# Nanobody substitutions at the helical face of an HNH nuclease domain protein

An arginine projects from a helix near the start of the target, an HNH nuclease domain-containing protein from Lachnospiraceae. The rest of the site mixes hydrophobic and polar helical residues with a pair of aspartates in a loop.

Target sequence: MKRRKRKENLKNLIWAKTNGICAKCGRAVEIDKRTIDHFIPKYHGGTDDIRNLIPLCKACNRAKSSRLMSIEECCPFLDEEYKIEIRKYVGRK

Starting nanobody: QVQLVESGGGSVQAGGSLRLSCAASGNTFFLASMGWFRQAPGKEREGVAALDGIFGRTYYADSVKGRFTVSLDNAKNTVYLQMNSLKPEDTALYYCAATLTVSDDVQTRASDYDYWGQGTQVTVSA

Predicted structure:
Amino acid sequence: MKRRKRKENLKNLIWAKTNGICAKCGRAVEIDKRTIDHFIPKYHGGTDDIRNLIPLCKACNRAKSSRLMSIEECCPFLDEEYKIEIRKYVGRK
Amino acid sequence: QVQLVESGGGSVQAGGSLRLSCAASGNTFFLASMGWFRQAPGKEREGVAALDGIFGRTYYADSVKGRFTVSLDNAKNTVYLQMNSLKPEDTALYYCAATLTVSDDVQTRASDYDYWGQGTQVTVSA
């Protein structure tokens, strides 16, 4: 499987968390504008654990950059079950 | 938290077949990879087969290629290991393992895995 195809499959998995809306702004996002970002950025020690991967549009991704944010600032449109998993991920570290 | 429960182990004569199952429960939406490992007495644990749940990529150790098949039932969050043409050398305690970490390549090393089952014994008599 080619690297580009694998990245597209992961993006589809992560965006299933919100059924195609940006977790930060709540807008529906076309496939070519969908990004994946780390809730805890890699700069701050975040990992590629699926719980740490957030569906953001390009604009919200740029605005977040590599900053630490609360779950409610970062991902207000993420369903509570996924927010709970982020809290577990953070508490694991 | 992910819990893994293996089943399907047992005793069989050489040339026989067994199918191992590993049911995952808990935060199963987040499973990235599942794998099978085995450990014979006095030996180190070795990777047998692995499956990347995101892409369906598979890995098999050279010693089991063509005889063992790993597969995943996403609806049940259950990974299977079909073991055919079993040899006495396949005798071991078989472990299921899982991780939430995504990788560009199939994860084949025990250190790549965060969650482990208790194991199920497979015994192959000559």
């Amino acid at each position: 499987m080619k690297r580009r195809k694998r990245k597209e499959n992961l993006k589809n998995l992560i965006w299933a968390k919100t059924n195609g809306i940006c977790a930060k702004c709540g807008r529906a996002v076309e496939i070519d504008k969908r990004t994946i970002d780390h809730f805890i950025p890699k700069y701050h020690g975040g990992t590629d654990d699926i719980r740490n991967l957030i569906p953001l549009c390009k604009a919200c991704n740029r605005a977040k950059s590599s900053r630490l944010m609360s779950i409610e600032e970062c991902c207000p449109f993420l369903d509570e079950e996924y927010k709970i998993e982020i809290r577990k991920y953070v508490g694991r570290k | 938290q992910v819990q893994l429960v293996e089943s399907g182990g047992g005793s069989v004569q050489a040339g026989g077949s067994l199918r191992l199952s590993c049911a995952a429960s808990g935060n199963t939406f987040f499973l990235a990879s599942m794998g099978w490992f085995r450990q014979a007495p006095g030996k180190e644990r070795e990777g047998v087969a692995a499956l990347d749940g995101i892409f369906g990529r598979t890995y098999y150790a050279d010693s089991v290629k063509g005889r063992f098949t790993v597969s995943l039932d996403n609806a049940k969050n259950t990974v299977y290991l079909q073991m055919n043409s079993l040899k006495p050398e396949d005798t071991a305690l078989y472990y299921c393992a899982a991780t939430l970490t995504v990788s560009d390549d199939v994860q084949t090393r025990a250190s790549d895995y965060d969650y482990w089952g208790q194991g199920t014994q497979v015994t192959v008599s000559a």

All structures and binding outcomes here are computed, not measured. Numbering is sequential along each chain, with no antibody scheme. Every substitution is in the nanobody, and each design is built on and compared with the best so far, the incumbent.

## Design 1: p.Phe29Tyr and p.Asp104Tyr

Introduced into the starting nanobody, p.Phe29Tyr and p.Asp104Tyr produce a predicted loss in binding. In the incumbent, Phe29 of CDR1 rests against target Leu13, Lys17 and Tyr82, while Asp104 of CDR3 makes a backbone hydrogen bond to target Arg6. The variant cannot be placed reliably, so neither the added hydroxyl nor the lost charge can be singled out.

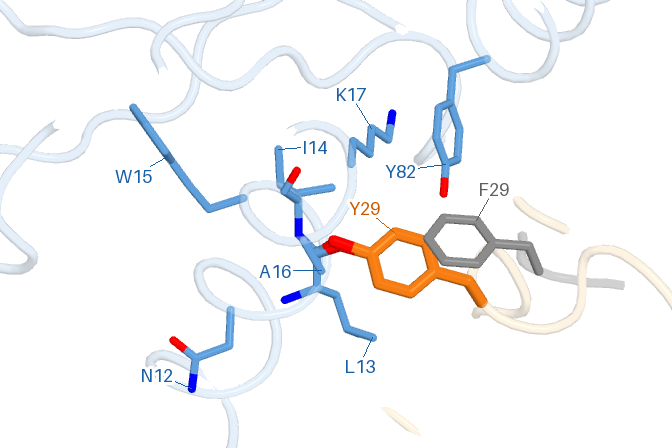
Close-up of p.Phe29Tyr with target Leu13, Lys17 and Tyr82, showing the old side chain in gray, the new in orange and target residues in blue. Each close-up shows one of several predicted models, with close polar atoms joined by dashes; only those that persist from model to model count as bonds in the text.

## Design 2: p.Leu31Ile and p.Phe55Leu

The variant carrying p.Leu31Ile and p.Phe55Leu is predicted to associate less readily than the incumbent. Leu31 of CDR1 only grazes target Ile50, whereas Phe55 of CDR2 lies against target Arg6 and Asn9. Leucine may be a poorer partner for arginine than an aromatic ring, but the new pose is too uncertain to tell.

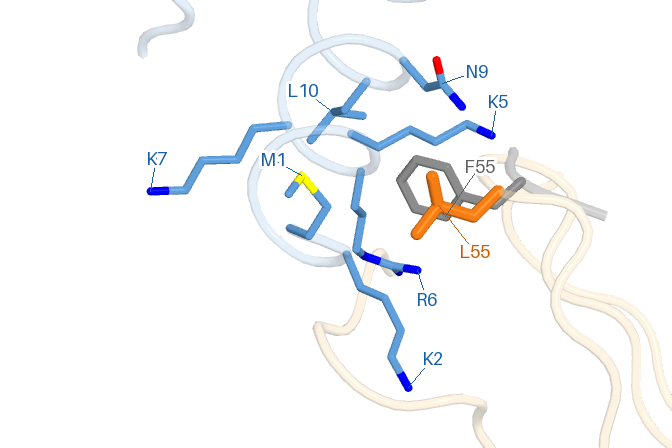
Close-up of p.Phe55Leu with target Arg6, Asn9 and Leu10.

## Design 3: p.Leu31Ile and p.Val102Arg

When p.Leu31Ile is introduced with p.Val102Arg, predicted binding declines. Beyond Leu31's light contact, this alters Val102 of CDR3, which nestles against target Leu10 and Ile50 and forms a backbone-to-backbone hydrogen bond with target Asp48. A long, charged side chain plausibly suits that hydrophobic spot badly, though no dependable pose emerges.

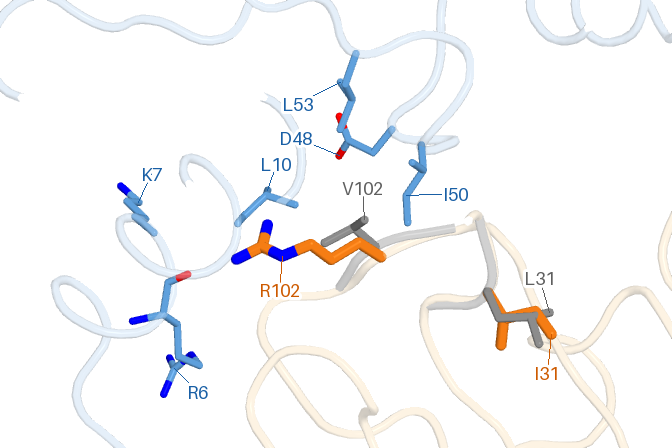
Close-up of p.Val102Arg and p.Leu31Ile, laid onto the earlier design's pose, with target Leu10, Asp48 and Ile50.

## Design 4: p.Phe30Tyr and p.Thr101Ile

The pairing of p.Phe30Tyr and p.Thr101Ile is worth a look, because it impairs predicted binding. Phe30 of CDR1 sits among target Ile50, Arg51, Tyr82 and Glu85, and Thr101 of CDR3 skims target Asp48 and Asp49. The variant's placement is unresolved, and this design alone cannot separate the substitutions.

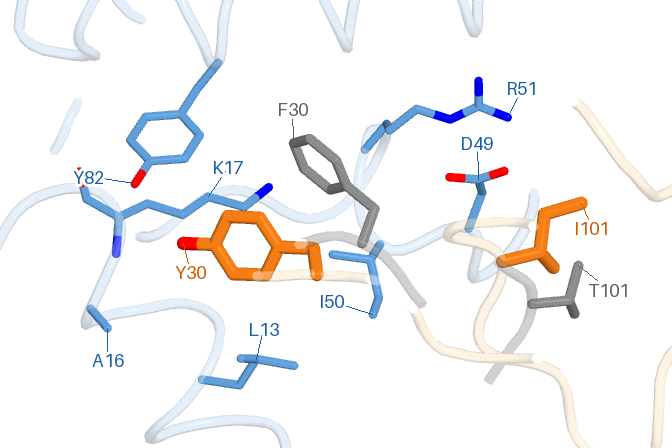
Close-up of p.Phe30Tyr and p.Thr101Ile with target Asp49, Ile50, Arg51 and Tyr82.

## Design 5: p.Phe30Tyr

Introduced alone, p.Phe30Tyr produces a loss in modelled binding. The only addition is a hydroxyl, yet the ring's contacts from target Ile50 to Glu85 give way to an uncertain pose. The pocket may be sensitive to extra length or polarity.

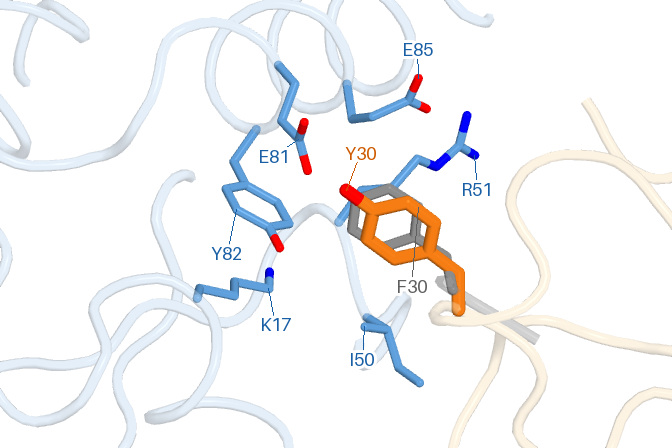
Close-up of p.Phe30Tyr with target Ile50, Arg51, Tyr82 and Glu85.

## Design 6: p.Thr101Ile

The p.Thr101Ile variant is expected to associate less readily than the incumbent. Threonine's small, polar side chain may suit the neighboring target Asp48 and Asp49 better than isoleucine does. With faint contacts before and no trustworthy pose after, that remains a guess.

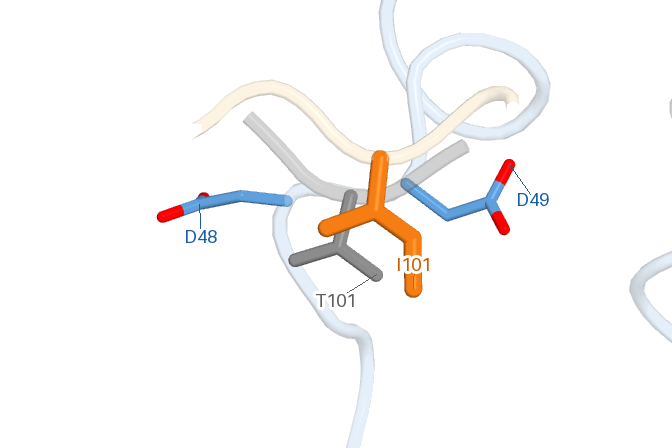
Close-up of p.Thr101Ile with target Asp48 and Asp49.

## Design 7: p.Leu100Phe and p.Val102Gly

When p.Leu100Phe and p.Val102Gly are introduced, computed binding declines. Leu100 of CDR3 leans on target Arg51 and hydrogen-bonds, backbone to backbone, with target Ile50. Glycine at 102 removes the side chain that meets target Leu10 and Ile50 and may loosen the loop. The model offers no firm placement to confirm this.

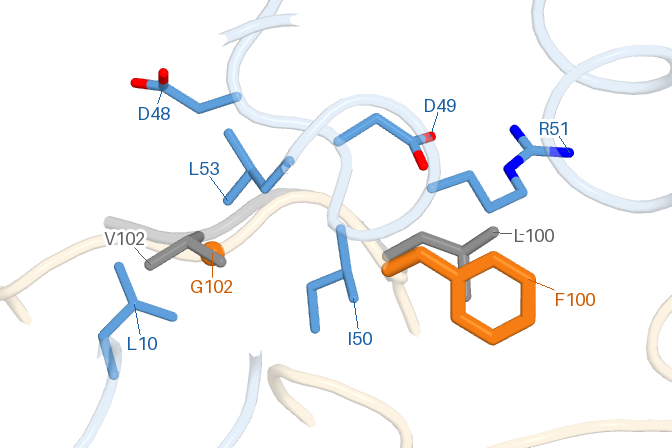
Close-up of p.Leu100Phe and p.Val102Gly, laid onto the earlier design's pose, with target Leu10, Ile50 and Arg51.

## Design 8: p.Ile54Leu and p.Leu100Tyr

Together, p.Ile54Leu and p.Leu100Tyr merit attention because they impair predicted binding. Ile54 of CDR2 fits against target Asn9, Leu10 and Leu13, and leucine changes its branching. Tyrosine brings a ring and hydroxyl to the position beside target Arg51. The pose is unreliable, and either could be responsible. The starting nanobody remains the incumbent.

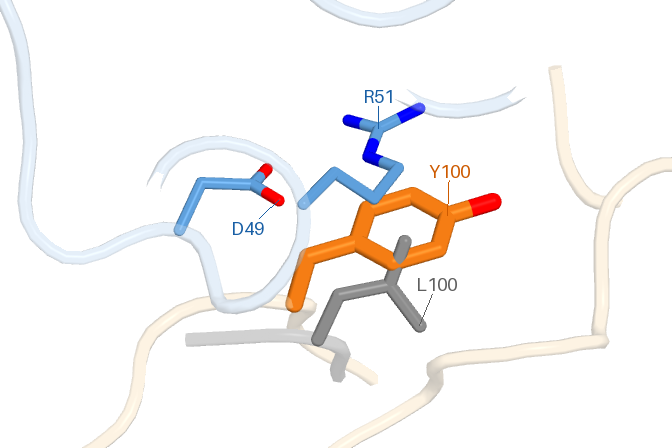
Close-up of p.Leu100Tyr with target Asp49 and Arg51.

## Design 9: p.Phe55Asp and p.Leu100Phe

Introduced into the incumbent, p.Phe55Asp and p.Leu100Phe produce a large predicted gain in binding. Asp55 gives up contact with target Asn9 but stays against target Arg6, now with a salt bridge. Phe100 keeps the backbone bond to target Ile50 and spreads across target Asp49, Ile50 and Arg51.

CDR1 adjusts too: Thr28 meets target Glu81 and takes over Asn27's hydrogen bond to target Glu85, while Phe30 leaves target Arg51 and Tyr82. Charge pairing and broader packing could both contribute. Both substitutions are carried forward.

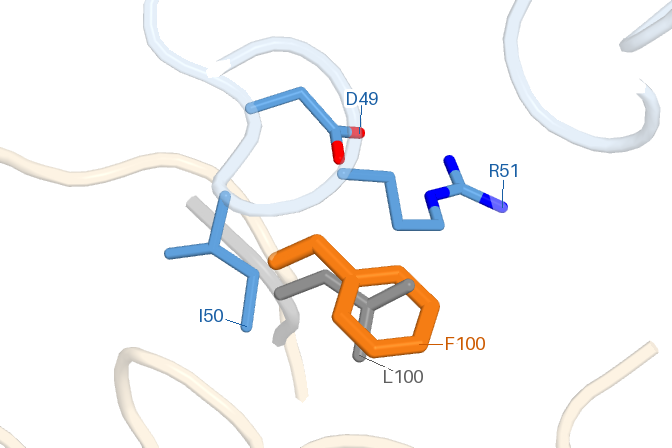
Close-up of p.Leu100Phe with target Asp49, Ile50 and Arg51.

## Design 10: p.Ser103Arg and p.Asp104Glu

With p.Ser103Arg and p.Asp104Glu in CDR3, the nanobody is predicted to associate more readily than the incumbent. Arg103 retains serine's backbone hydrogen bond to target Arg6. Asp104 has a salt bridge with target Arg3 in the incumbent, but Glu104 only brushes Arg3 and Arg6, and Phe29 loses contact with target Ile14. These contacts do not explain the gain. Both substitutions are kept.

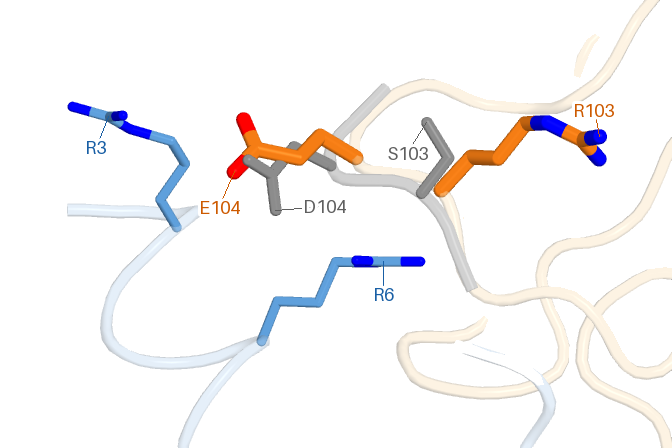
Close-up of p.Asp104Glu and p.Ser103Arg with target Arg3 and Arg6.

## Design 11: p.Leu31Ile

When p.Leu31Ile is introduced by itself, predicted binding improves. Like leucine, isoleucine only grazes target Ile50, so the effect is probably indirect, through the shape of CDR1. Asn27 regains its hydrogen bond to target Glu85, Phe29 meets target Leu13 in place of Phe30, and Phe30 returns to target Arg51. Phe100 draws back from target Asp49 and the packing against Ile50.

The substitution is carried forward. Its earlier showing in Designs 2 and 3 may reflect its partners or the different background.

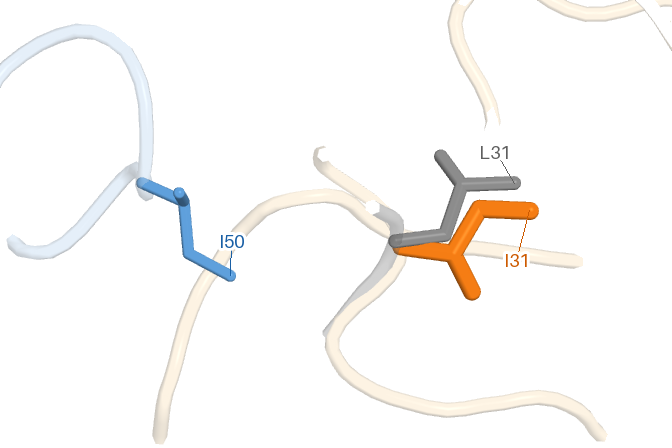
Close-up of p.Leu31Ile with target Ile50.

## Design 12: p.Phe29Arg and p.Tyr115Leu

The combination of p.Phe29Arg and p.Tyr115Leu is instructive, because it impairs modelled binding. Arg29 forms a salt bridge with target Glu81 and both touches and hydrogen-bonds to target Tyr82, but abandons phenylalanine's contacts with target Leu13 and Lys17. In CDR3, Leu115 loses tyrosine's faint contact with target Arg51. The new polar bonds apparently do not make up for the combined losses.

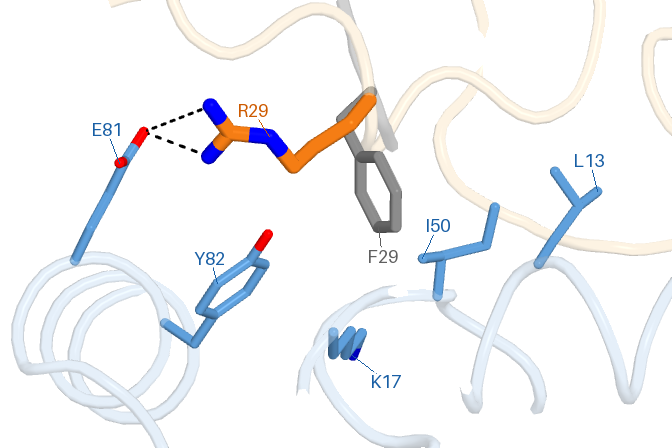
Close-up of p.Phe29Arg with target Leu13, Lys17, Glu81 and Tyr82.

## Design 13: p.Phe30Trp and p.Phe100Ala

Introduced into the incumbent, p.Phe30Trp and p.Phe100Ala produce a large loss in predicted binding. Trp30 keeps target Ile50, Arg51 and Glu85 but misses Tyr82. Ala100 preserves the backbone bond to target Ile50 but cannot reach Arg51. Asn27 also releases target Glu85, and Phe29 shifts toward it from target Leu13. Crowding at 30 and a gap at 100 are both plausible causes.

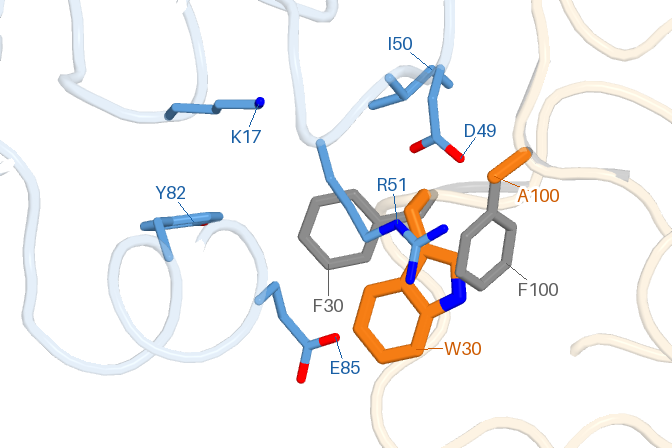
Close-up of p.Phe30Trp and p.Phe100Ala with target Ile50, Arg51, Tyr82 and Glu85.

## Design 14: p.Ile54Trp

The p.Ile54Trp variant is predicted to associate less readily than the incumbent. Tryptophan still lies against target Arg6, Asn9 and Leu10, but the backbone hydrogen bond to Asn9 disappears. Nanobody Asp52 loses its salt bridge to target Arg6, which now touches the like-charged nanobody Arg57. The bulky ring probably disturbs how CDR2 sits on the helix.

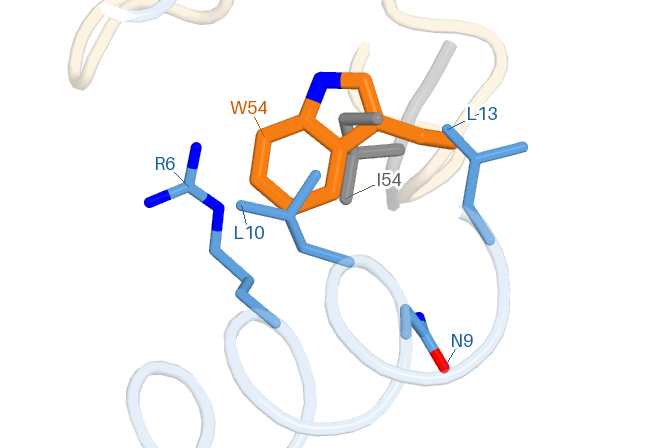
Close-up of p.Ile54Trp with target Arg6, Asn9, Leu10 and Leu13.

## Design 15: p.Asp55Tyr

When p.Asp55Tyr is introduced, computed binding declines. Tyrosine touches target Arg6 but cannot form aspartate's salt bridge. Asp52's bridge and Ile54's contact with that arginine also go, as does Asn27's packing against target Glu85. This single substitution suggests that negative charge serves position 55 better than a ring, consistent with Design 9.

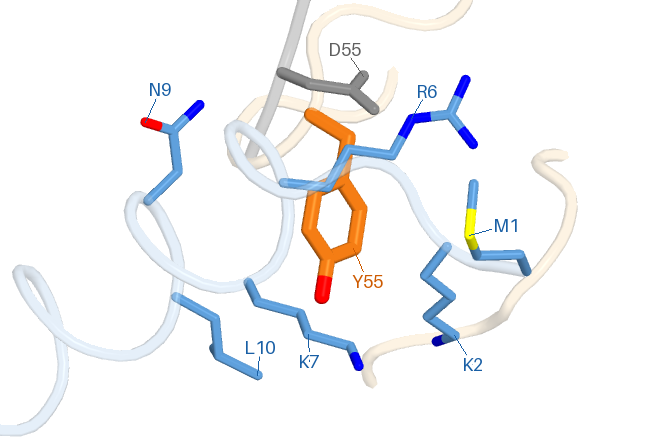
Close-up of p.Asp55Tyr with target Arg6, Asn9 and Leu10.

## Design 16: p.Phe30Leu and p.Arg57Ser

The pair p.Phe30Leu and p.Arg57Ser deserves a look, because it greatly impairs predicted binding. Leu30 retains target Arg51 and Glu85 but loses Ile50 and Tyr82, and Phe29 slips off target Leu13. Ser57 of CDR2 removes a positive charge near target Arg6 and just brushes target Lys2. Since relieving repulsion would ordinarily help, the underfilled pocket at 30 is the likelier cause, though it is not isolated.

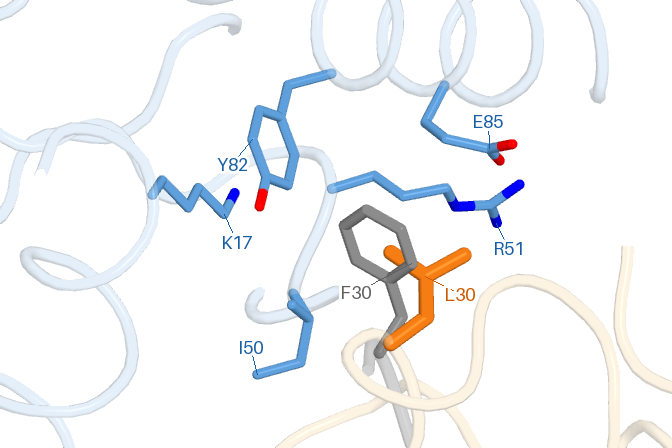
Close-up of p.Phe30Leu with target Ile50, Arg51, Tyr82 and Glu85.

## The final nanobody and the target's preferences

Design 11 is the best overall, carrying p.Leu31Ile, p.Phe55Asp, p.Leu100Phe, p.Ser103Arg and p.Asp104Glu. Its predicted binding is far better than the starting nanobody's, and its interface is modelled with confidence.

Final sequence: QVQLVESGGGSVQAGGSLRLSCAASGNTFFIASMGWFRQAPGKEREGVAALDGIDGRTYYADSVKGRFTVSLDNAKNTVYLQMNSLKPEDTALYYCAATFTVREDVQTRASDYDYWGQGTQVTVSA

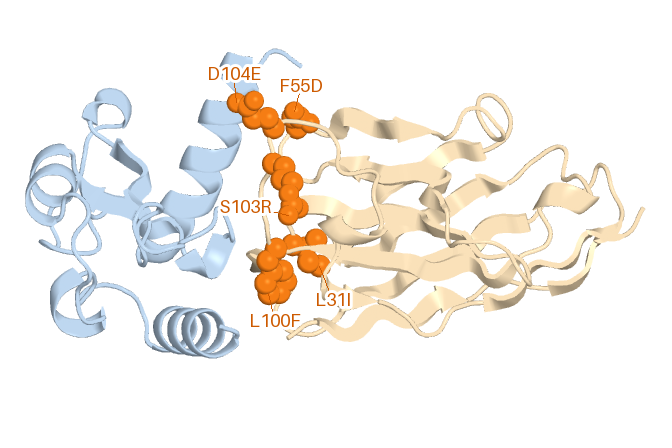
The whole final complex, with the target in pale blue, the nanobody in pale orange and side chains that differ from the start as orange spheres.

The predictions favor acidic side chains facing the target's first helix. Nanobody Asp52 and Asp55 pair with target Arg6, and in the final model Glu104 pairs with target Arg3. Compact, hydrophobic Ile54 fits alongside, against target Asn9 and Leu10.

In CDR1, they favor phenylalanines at 29 and 30, which together cover target Leu13, Lys17, Ile50, Arg51 and Tyr82. Isoleucine is preferred at 31, and Asn27 hydrogen-bonds to target Glu85. In CDR3, the best model has Phe100 against target Arg51, Val102 against target Leu10 and Ile50, and backbone bonds from positions 100, 102 and 103 to target Ile50, Asp48 and Arg6.

The clearest substitutions to avoid are tyrosine at 30 or 55, tryptophan at 54 and isoleucine at 101, each predicted to weaken binding on its own. Paired substitutions also caution, less firmly, against resizing Phe30, shrinking Phe100 or replacing Phe29 or Val102.